Designing a minibinder against MepB from Lishizhenia

The binder covers a surface of the Lishizhenia MepB protein made of strands, loops and a short stretch of helix. Lysines and arginines supply positive charge there, among aromatic rings and small polar groups.

The target sequence, which may be one domain of the protein: MISSFKLIFNNLNNYVEETESKEYWSSRFEVNQTHFLGRKSKKTPTKKGEFVTLWKRVQGKTHPFEQKDKLDFVVILNQEESGYFLFSKSVLTEKGIIQSSGTKGKCGFRLYFPHEKELNKQASKTQLWQKDYYHSLP

The starting binder, 80 residues long: SKKKLKKLIKEFFDFEAKHLGIPADQFKGLFKGGPDEQIDALDAFVDILEQEVGEMDDPKEQKKAKKELKKLKKKFKKLQ

In silico complex, binder last:
Amino acid sequence: MISSFKLIFNNLNNYVEETESKEYWSSRFEVNQTHFLGRKSKKTPTKKGEFVTLWKRVQGKTHPFEQKDKLDFVVILNQEESGYFLFSKSVLTEKGIIQSSGTKGKCGFRLYFPHEKELNKQASKTQLWQKDYYHSLP
Amino acid sequence: SKKKLKKLIKEFFDFEAKHLGIPADQFKGLFKGGPDEQIDALDAFVDILEQEVGEMDDPKEQKKAKKELKKLKKKFKKLQ
């Protein structure tokens, strides 16, 4: 994971694997005073795309990330580390993944890559908004 | 009712494995803690399952999964 993030970002520093999410490929780091959450999504045998978890603990309870949290971006490598999604906090808040006063938040969601075909109507809508944030790794 | 909650959590994981195939290890950390934490985790898990069922490829299997998920959600409501 860190090797792929170093290919994406110059001046990556303060890289830490998160203890609570270590088994879900979870990390934090900084790039030029900008705060990142790093994740890696997993393939699932029966569905297209990949799945990623995005949650924290608040007083022992499972909780989505919040708009007030000290983070600016979430970067998600695909399982093979051949590409990634780069989402800002504001995009994830708008899409109801990061909690705000107007959104509940989600502890996980599915990623669809731009090359995926024959998706149903709901999955195609998800792919459509995600495509602008997808990048190939060098 | 702790035992009923554990059984219901297992039923939701069995539902996920049957219909969706999401790796269970990605969700085991959600259910750490006591009954109150597990209820909050289950609510979050149900939201994920609803999104995943809505995005299923096969319409016939999606219809079956929606029916089963509705029954499980009813059990969850009764437990609360």
């Amino acid at each position: 994971m860190i090797s792929s993030f170093k290919l994406i970002f110059n001046n990556l520093n303060n890289y830490v694997e998160e203890t609570e999410s270590k088994e879900y490929w979870s990390s934090r780091f900084e790039v030029n005073q900008t705060h990142f959450l790093g994740r890696k999504s997993k393939k699932t045998p029966t569905k297209k795309g990949e799945f990623v978890t995005l949650w924290k603990r608040v007083q022992g309870k499972t909780h989505p990330f919040e708009q007030k949290d000290k983070l600016d971006f979430v970067v998600i490598l695909n399982q093979e580390e051949s590409g990634y999604f780069l989402f800002s906090k504001s995009v994830l808040t708008e899409k109801g993944i990061i909690q705000s006063s107007g959104t509940k938040g989600k502890c996980g969601f599915r990623l669809y890559f731009p090359h995926e075909k024959e998706l149903n109507k709901q999955a195609s809508k998800t792919q459509l908004w995600q495509k602008d944030y997808y990048h190939s790794l060098p | 009712s702790k035992k009923k909650l554990k059984k219901l959590i297992k039923e939701f994981f069995d539902f996920e494995a049957k219909h969706l195939g999401i790796p269970a290890d990605q969700f085991k950390g959600l259910f750490k803690g006591g009954p109150d934490e597990q209820i909050d985790a289950l609510d979050a898990f149900v939201d994920i399952l609803e999104q995943e069922v809505g995005e299923m490829d096969d319409p016939k299997e999606q219809k079956k999964a929606k029916k089963e998920l509705k029954k499980l959600k009813k059990k969850f409501k009764k437990l609360q």

All structures and binding effects described here are predicted by computation, and none has been measured in a laboratory. Each variant is made from the best design so far, called the baseline, and compared with it. Edits always refer to the binder.

What happens when E55M replaces a glutamate in the binder's third helix with methionine?

Result: The variant ranks lower and is set aside. Binder Glu55 hydrogen-bonds to target Tyr112 and Thr126 and rests against Tyr112, Gln122 and Ala123. Methionine has similar reach but is a poor hydrogen-bond partner, which may explain the loss, although the variant cannot be placed reliably on the target.

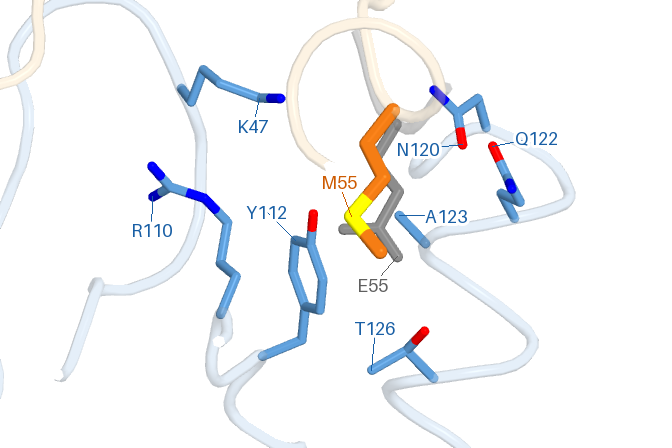
E55M beside target Tyr112, Gln122 and Thr126, with the old side chain in gray, the new one in orange and target residues in blue. Throughout, dashed lines are the polar contacts of just the one model drawn; the text follows the consensus of the predictions, so the two can differ.

How does the binder fare with two new glutamines in the third helix, D47Q and G54Q?

Result: It scores below the baseline, and neither edit is kept. Binder Asp47 forms a salt bridge with target Lys104, and the backbone of binder Gly54 hydrogen-bonds to target Asn120. Removing the charge is a plausible cause, but the variant's position is uncertain and the two effects cannot be separated.

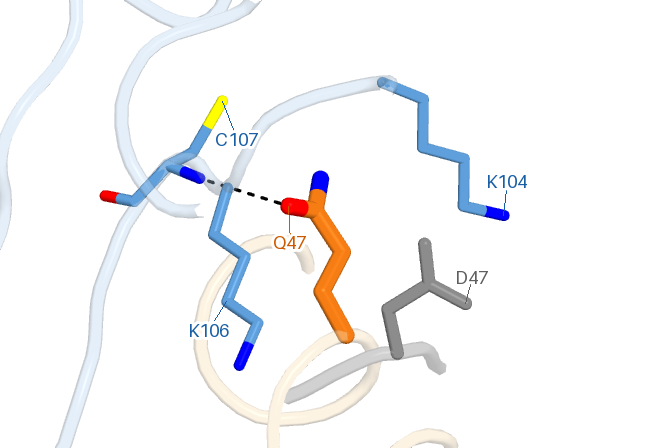
D47Q near target Lys104, Lys106 and Cys107.

What does A44K do, putting a long, positive side chain in the third helix?

Result: It is predicted to improve binding greatly and becomes the baseline. Like the alanine, binder Lys44 lies against target Cys107. Elsewhere, binder Lys32 comes to touch the like-charged target Arg57, and binder Asp40 loses its salt bridge to target Lys61. These contacts do not explain so large a gain.

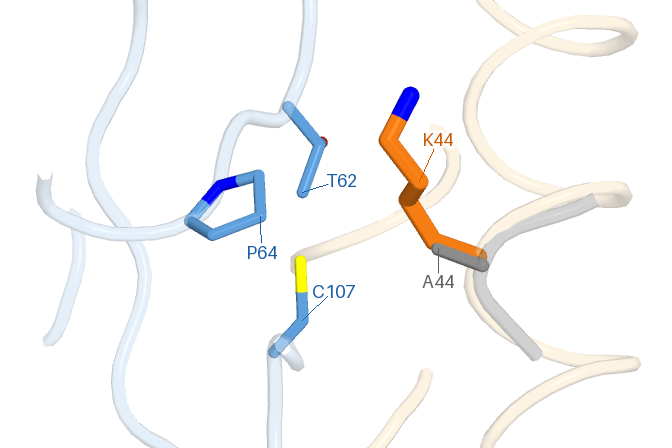
A44K with target Thr62, Pro64 and Cys107.

What follows from combining L30M in the second helix with D57N in the loop after the third?

Result: The pair ranks higher, and both edits are carried forward. Binder Met30 keeps the leucine's contacts with target Trp55 and Thr62 and also reaches Cys107. Binder Asp57 only grazes the target, whereas Asn57 hydrogen-bonds to the backbone of target Asn120. The charges of binder Lys32 and target Arg57 also move apart. A flexible nonpolar chain and a new hydrogen bond could each contribute.

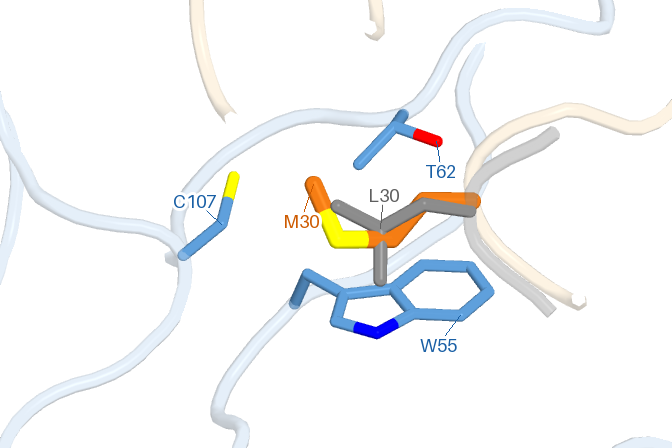
L30M among target Trp55, Thr62 and Cys107.

How does an aromatic ring in the first helix, L20F, affect the design?

Result: It is tolerated, with no clear change in rank, so Leu20 stays. The backbone hydrogen bond to target Thr46 persists, and the phenylalanine adds contact with target Lys47. A backbone bond needs no particular side chain, which may be why either residue serves.

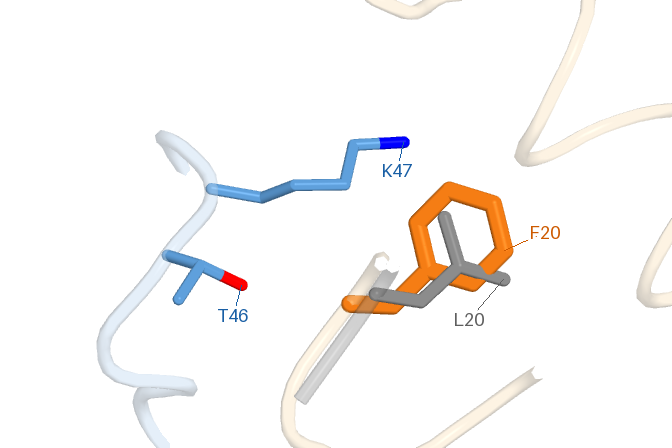
L20F next to target Thr46 and Lys47.

What if E55H puts a histidine in the third helix?

Result: The variant scores far below the baseline and is dropped. Binder His55 hydrogen-bonds to target Tyr112 and Gln122 but lacks the glutamate's contacts with Thr126 and Ala123. Farther away, binder Leu20 loses its bond to target Thr46, and binder Glu37 leaves target Lys61. Being able to form hydrogen bonds is apparently not enough at this position.

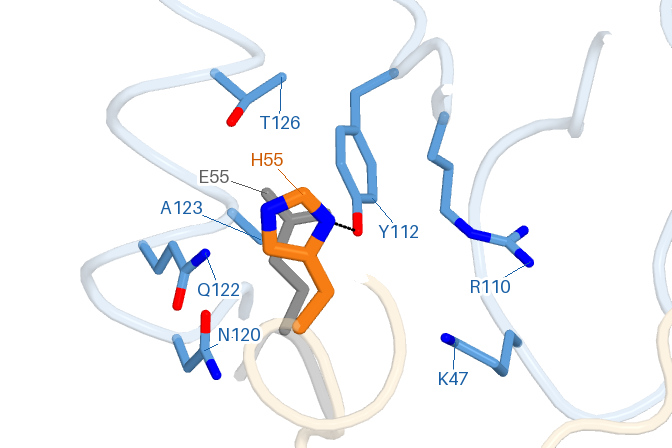
E55H with target Tyr112, Gln122, Ala123 and Thr126.

Where does a variant rank with Q26T in the second helix and E52Y in the third?

Result: It ranks far lower, and the baseline stands. Binder Gln26 contacts target Tyr24 and Lys42, while binder Glu52 forms salt bridges with target Lys47 and Arg110 and leans on Phe51. Neutral tyrosine cannot replace those bridges. That is a likely cost, but no dependable structure of the complex emerges, and Q26T may share the blame.

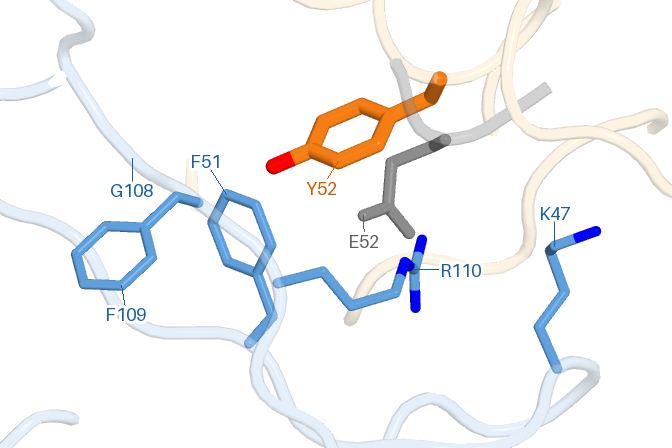
E52Y beside target Lys47, Phe51 and Arg110.

What comes of making two neighbors in the second helix hydrophobic, with D25L and Q26F?

Result: The variant scores about level with the baseline and is not adopted. Binder Asp25 hardly meets the target in this baseline, while Leu25 makes a backbone hydrogen bond to target Tyr24. Binder Phe26 keeps the glutamine's contacts and adds target Phe51 and Thr53. There seems to be room for nonpolar bulk, though the added contact brings no net gain.

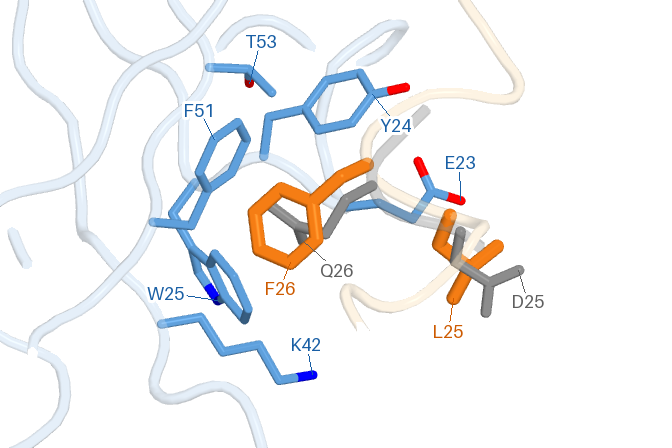
D25L and Q26F near target Tyr24, Lys42, Phe51 and Thr53.

How does the design fare with I22V, in the loop after the first helix, and E55K, a charge reversal in the third?

Result: The pair is predicted to be very damaging, and neither edit is kept. Binder Ile22 lies against target Thr44 and Phe51, which the shorter valine may reach less well. Lysine cannot accept hydrogen bonds from target Tyr112 and Thr126 as binder Glu55 can. The earlier losses at position 55 make E55K the likelier cause, but the edits come together, and how this variant sits on the target is unclear.

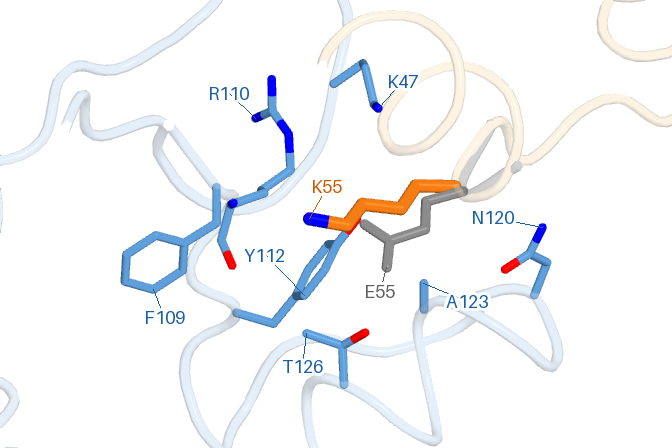
E55K, with the variant laid onto the earlier design's pose, near target Lys47, Arg110, Tyr112 and Thr126.

What is the effect of D47E, which lengthens an acidic side chain in the third helix?

Result: Predicted binding is essentially unchanged, and Asp47 remains. Binder Glu47 preserves the salt bridge to target Lys104 and also lies along that side chain, while binder Gln51 gains a hydrogen bond to target Lys106. Charge may matter more here than length.

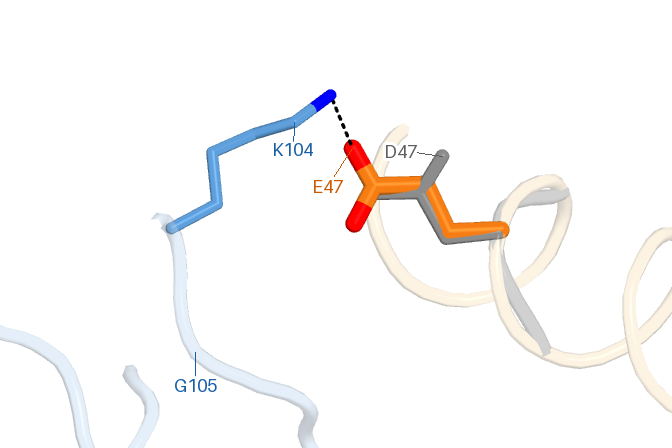
D47E with target Lys104 and Gly105.

How does the third helix respond when G54L swaps glycine for leucine?

Result: The edit is predicted to be advantageous and joins the baseline. Binder Leu54 makes the same backbone hydrogen bond to target Asn120 as the glycine, so contacts do not account for the gain. Leucine favors helices more than glycine does and may steady this segment. Glutamine should too, but any benefit from G54Q could have been masked by D47Q.

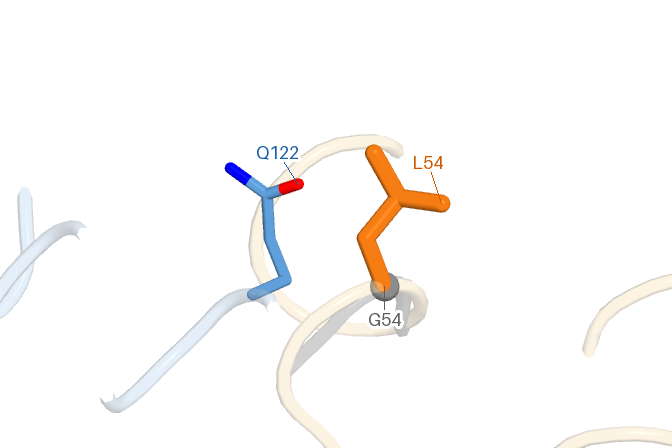
G54L near target Gln122.

What happens with Q26M in the second helix and K44N in the third?

Result: Together they score above the baseline, and both are kept. Binder Met26 retains the glutamine's packing against target Tyr24 and Lys42, adding contact with Phe51 and a backbone hydrogen bond to Tyr24. Binder Asn44 stays against target Cys107, and its amide gains a hydrogen bond to the backbone of target Thr62. Binder Asp25 also gains a backbone bond to target Tyr24. Either edit, or both, could be responsible.

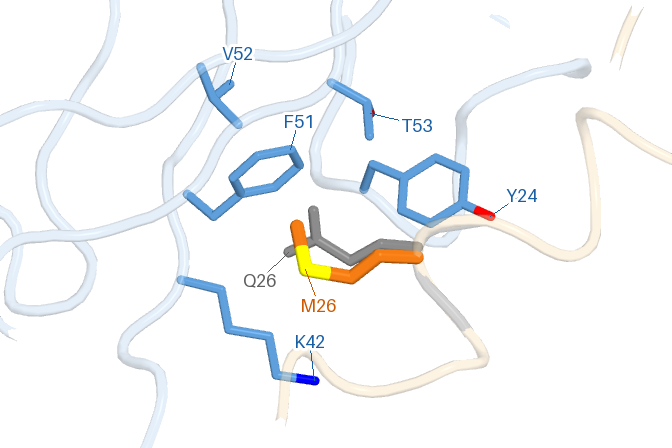
Q26M among target Tyr24, Lys42 and Phe51.

On this new baseline, what does L20F do in the first helix?

Result: The variant ranks about the same and is not retained. Binder Phe20 again keeps the backbone bond to target Thr46 and touches Lys47. Binder Met26 spreads onto target Val52 and Thr53, without evident benefit.

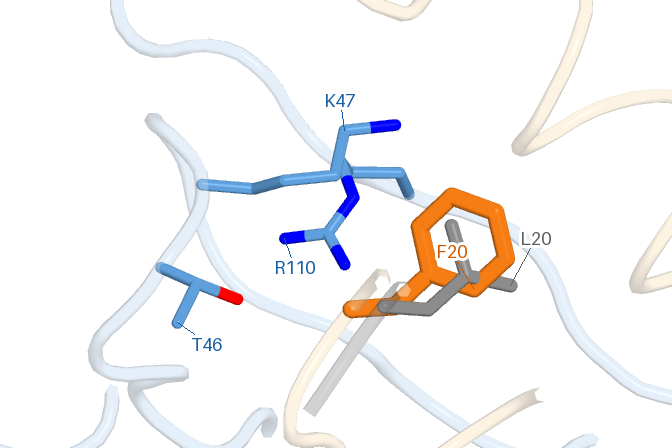
L20F with target Thr46, Lys47 and Arg110.

What if L20F comes with D40N, an acid-to-amide edit in the third helix?

Result: The combination is tolerated, scoring much like the baseline, which stays in place. Binder Phe20 behaves as before. Binder Asn40 keeps the aspartate's contact with target Lys61 and adds a hydrogen bond to the backbone of target Thr62, while binder Glu37 loses touch with Lys61. These small shifts may offset one another.

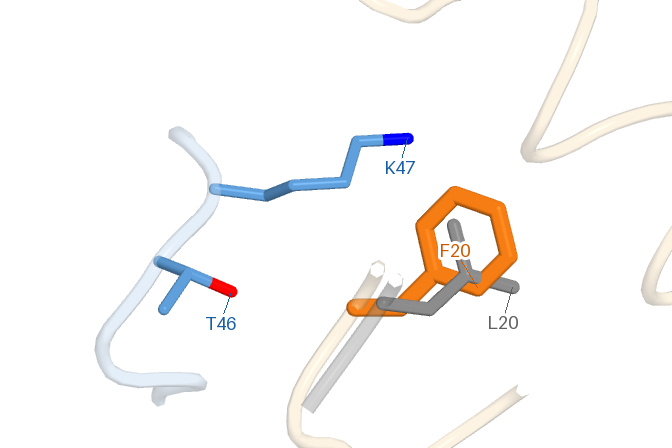
L20F beside target Thr46 and Lys47.

How does M56E fare, placing a negative charge in the loop after the third helix?

Result: It makes little difference to predicted binding, so Met56 stays. Binder Glu56 keeps the backbone bond to target Asn120 and gains a salt bridge to target Lys47, but binder Leu20 loses its bond to target Thr46. That lysine already pairs with binder Glu52, so another acid may add little.

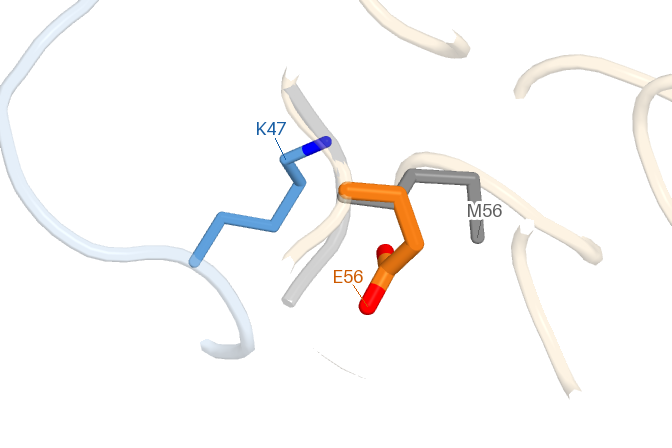
M56E next to target Lys47.

And what if M56E is joined by I22L, in the loop between the first two helices?

Result: The pair ranks alongside the baseline, and neither edit is taken up. Binder Glu56 again pairs with target Lys47. Binder Ile22 touches target Thr44 and Phe51, whereas the differently branched Leu22 touches only Phe51, and binder Pro23 takes up the Thr44 contact. Backbone bonds from binder Leu20, Asp25 and Glu52 disappear as binder Met26 gains packing, perhaps an even trade.

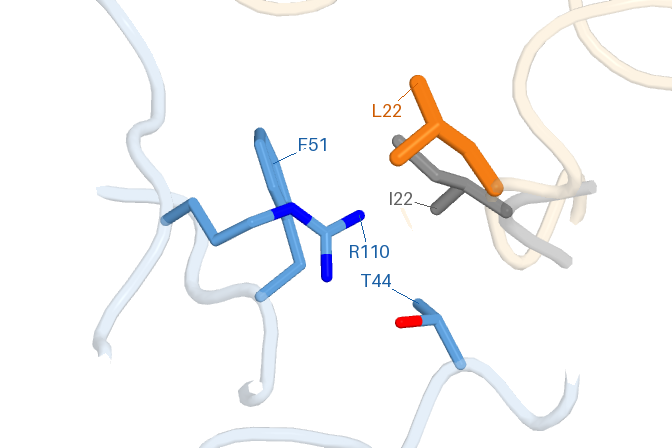
I22L near target Thr44, Phe51 and Arg110.

What does E55H do now that its neighbor in the third helix is Leu54?

Result: It is predicted to impair binding, and Glu55 is retained. This time binder His55 hydrogen-bonds to target Thr126 and rests against Tyr112, Gln122 and Ala123, but lacks the bond to Tyr112. In neither setting does histidine bond to both Tyr112 and Thr126, which suggests that the forked carboxylate of glutamate suits this pair of hydroxyl-bearing residues better.

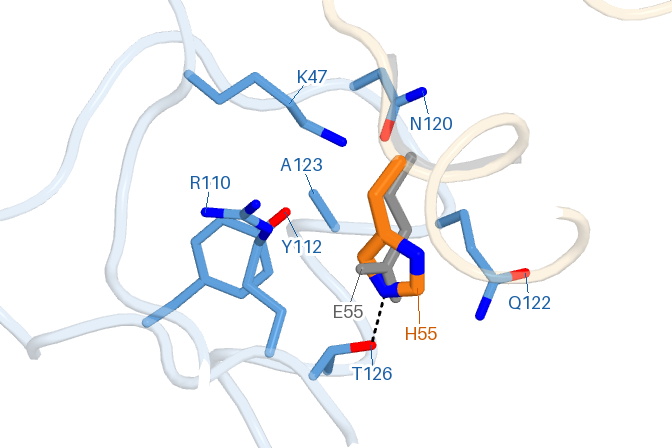
E55H among target Tyr112, Gln122, Ala123 and Thr126.

The best design overall carries Q26M, L30M, A44N (by way of lysine), G54L and D57N. It ranks far higher than the starting binder, and its interface is predicted with confidence.

Its sequence: SKKKLKKLIKEFFDFEAKHLGIPADMFKGMFKGGPDEQIDALDNFVDILEQEVLEMNDPKEQKKAKKELKKLKKKFKKLQ

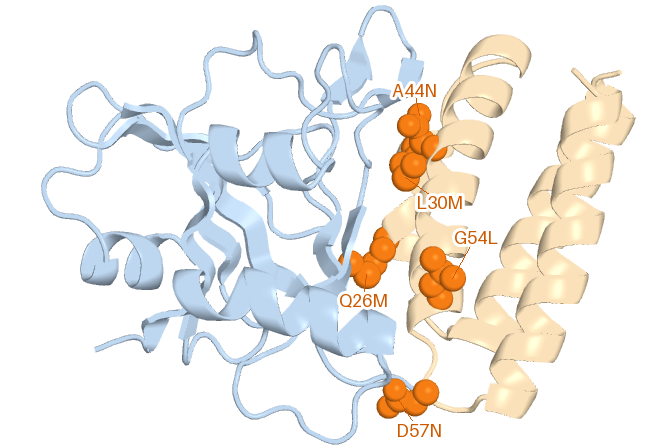
The whole final complex, with the target in pale blue, the binder in pale orange and the side chains that differ from the start as orange spheres.

What, then, does this target want from a binder? The predictions favor acidic side chains along the third helix. The clearest case is binder Glu55, which bonds to target Tyr112 and Thr126. Binder Glu52 pairs with target Lys47 and Arg110, and binder Asp43 and Asp47 with target Lys104, with glutamate also tolerated at 47. Replacing Glu55 is best avoided. The same probably holds for removing the charge at 47 or 52, though that evidence comes from paired edits.

They also favor nonpolar side chains over target Phe51, Trp55 and Cys107, supplied by binder Ile22, Met26, Phe27, Met30 and Ile48, and asparagines at binder positions 44 and 57 that bond to the target's backbone. The methionines and asparagines arrive in pairs, so their separate worth is unknown, whereas leucine at 54 is favored over glycine on its own. Extra bulk at binder position 20 or another acid at 56 adds contacts without improving predicted binding.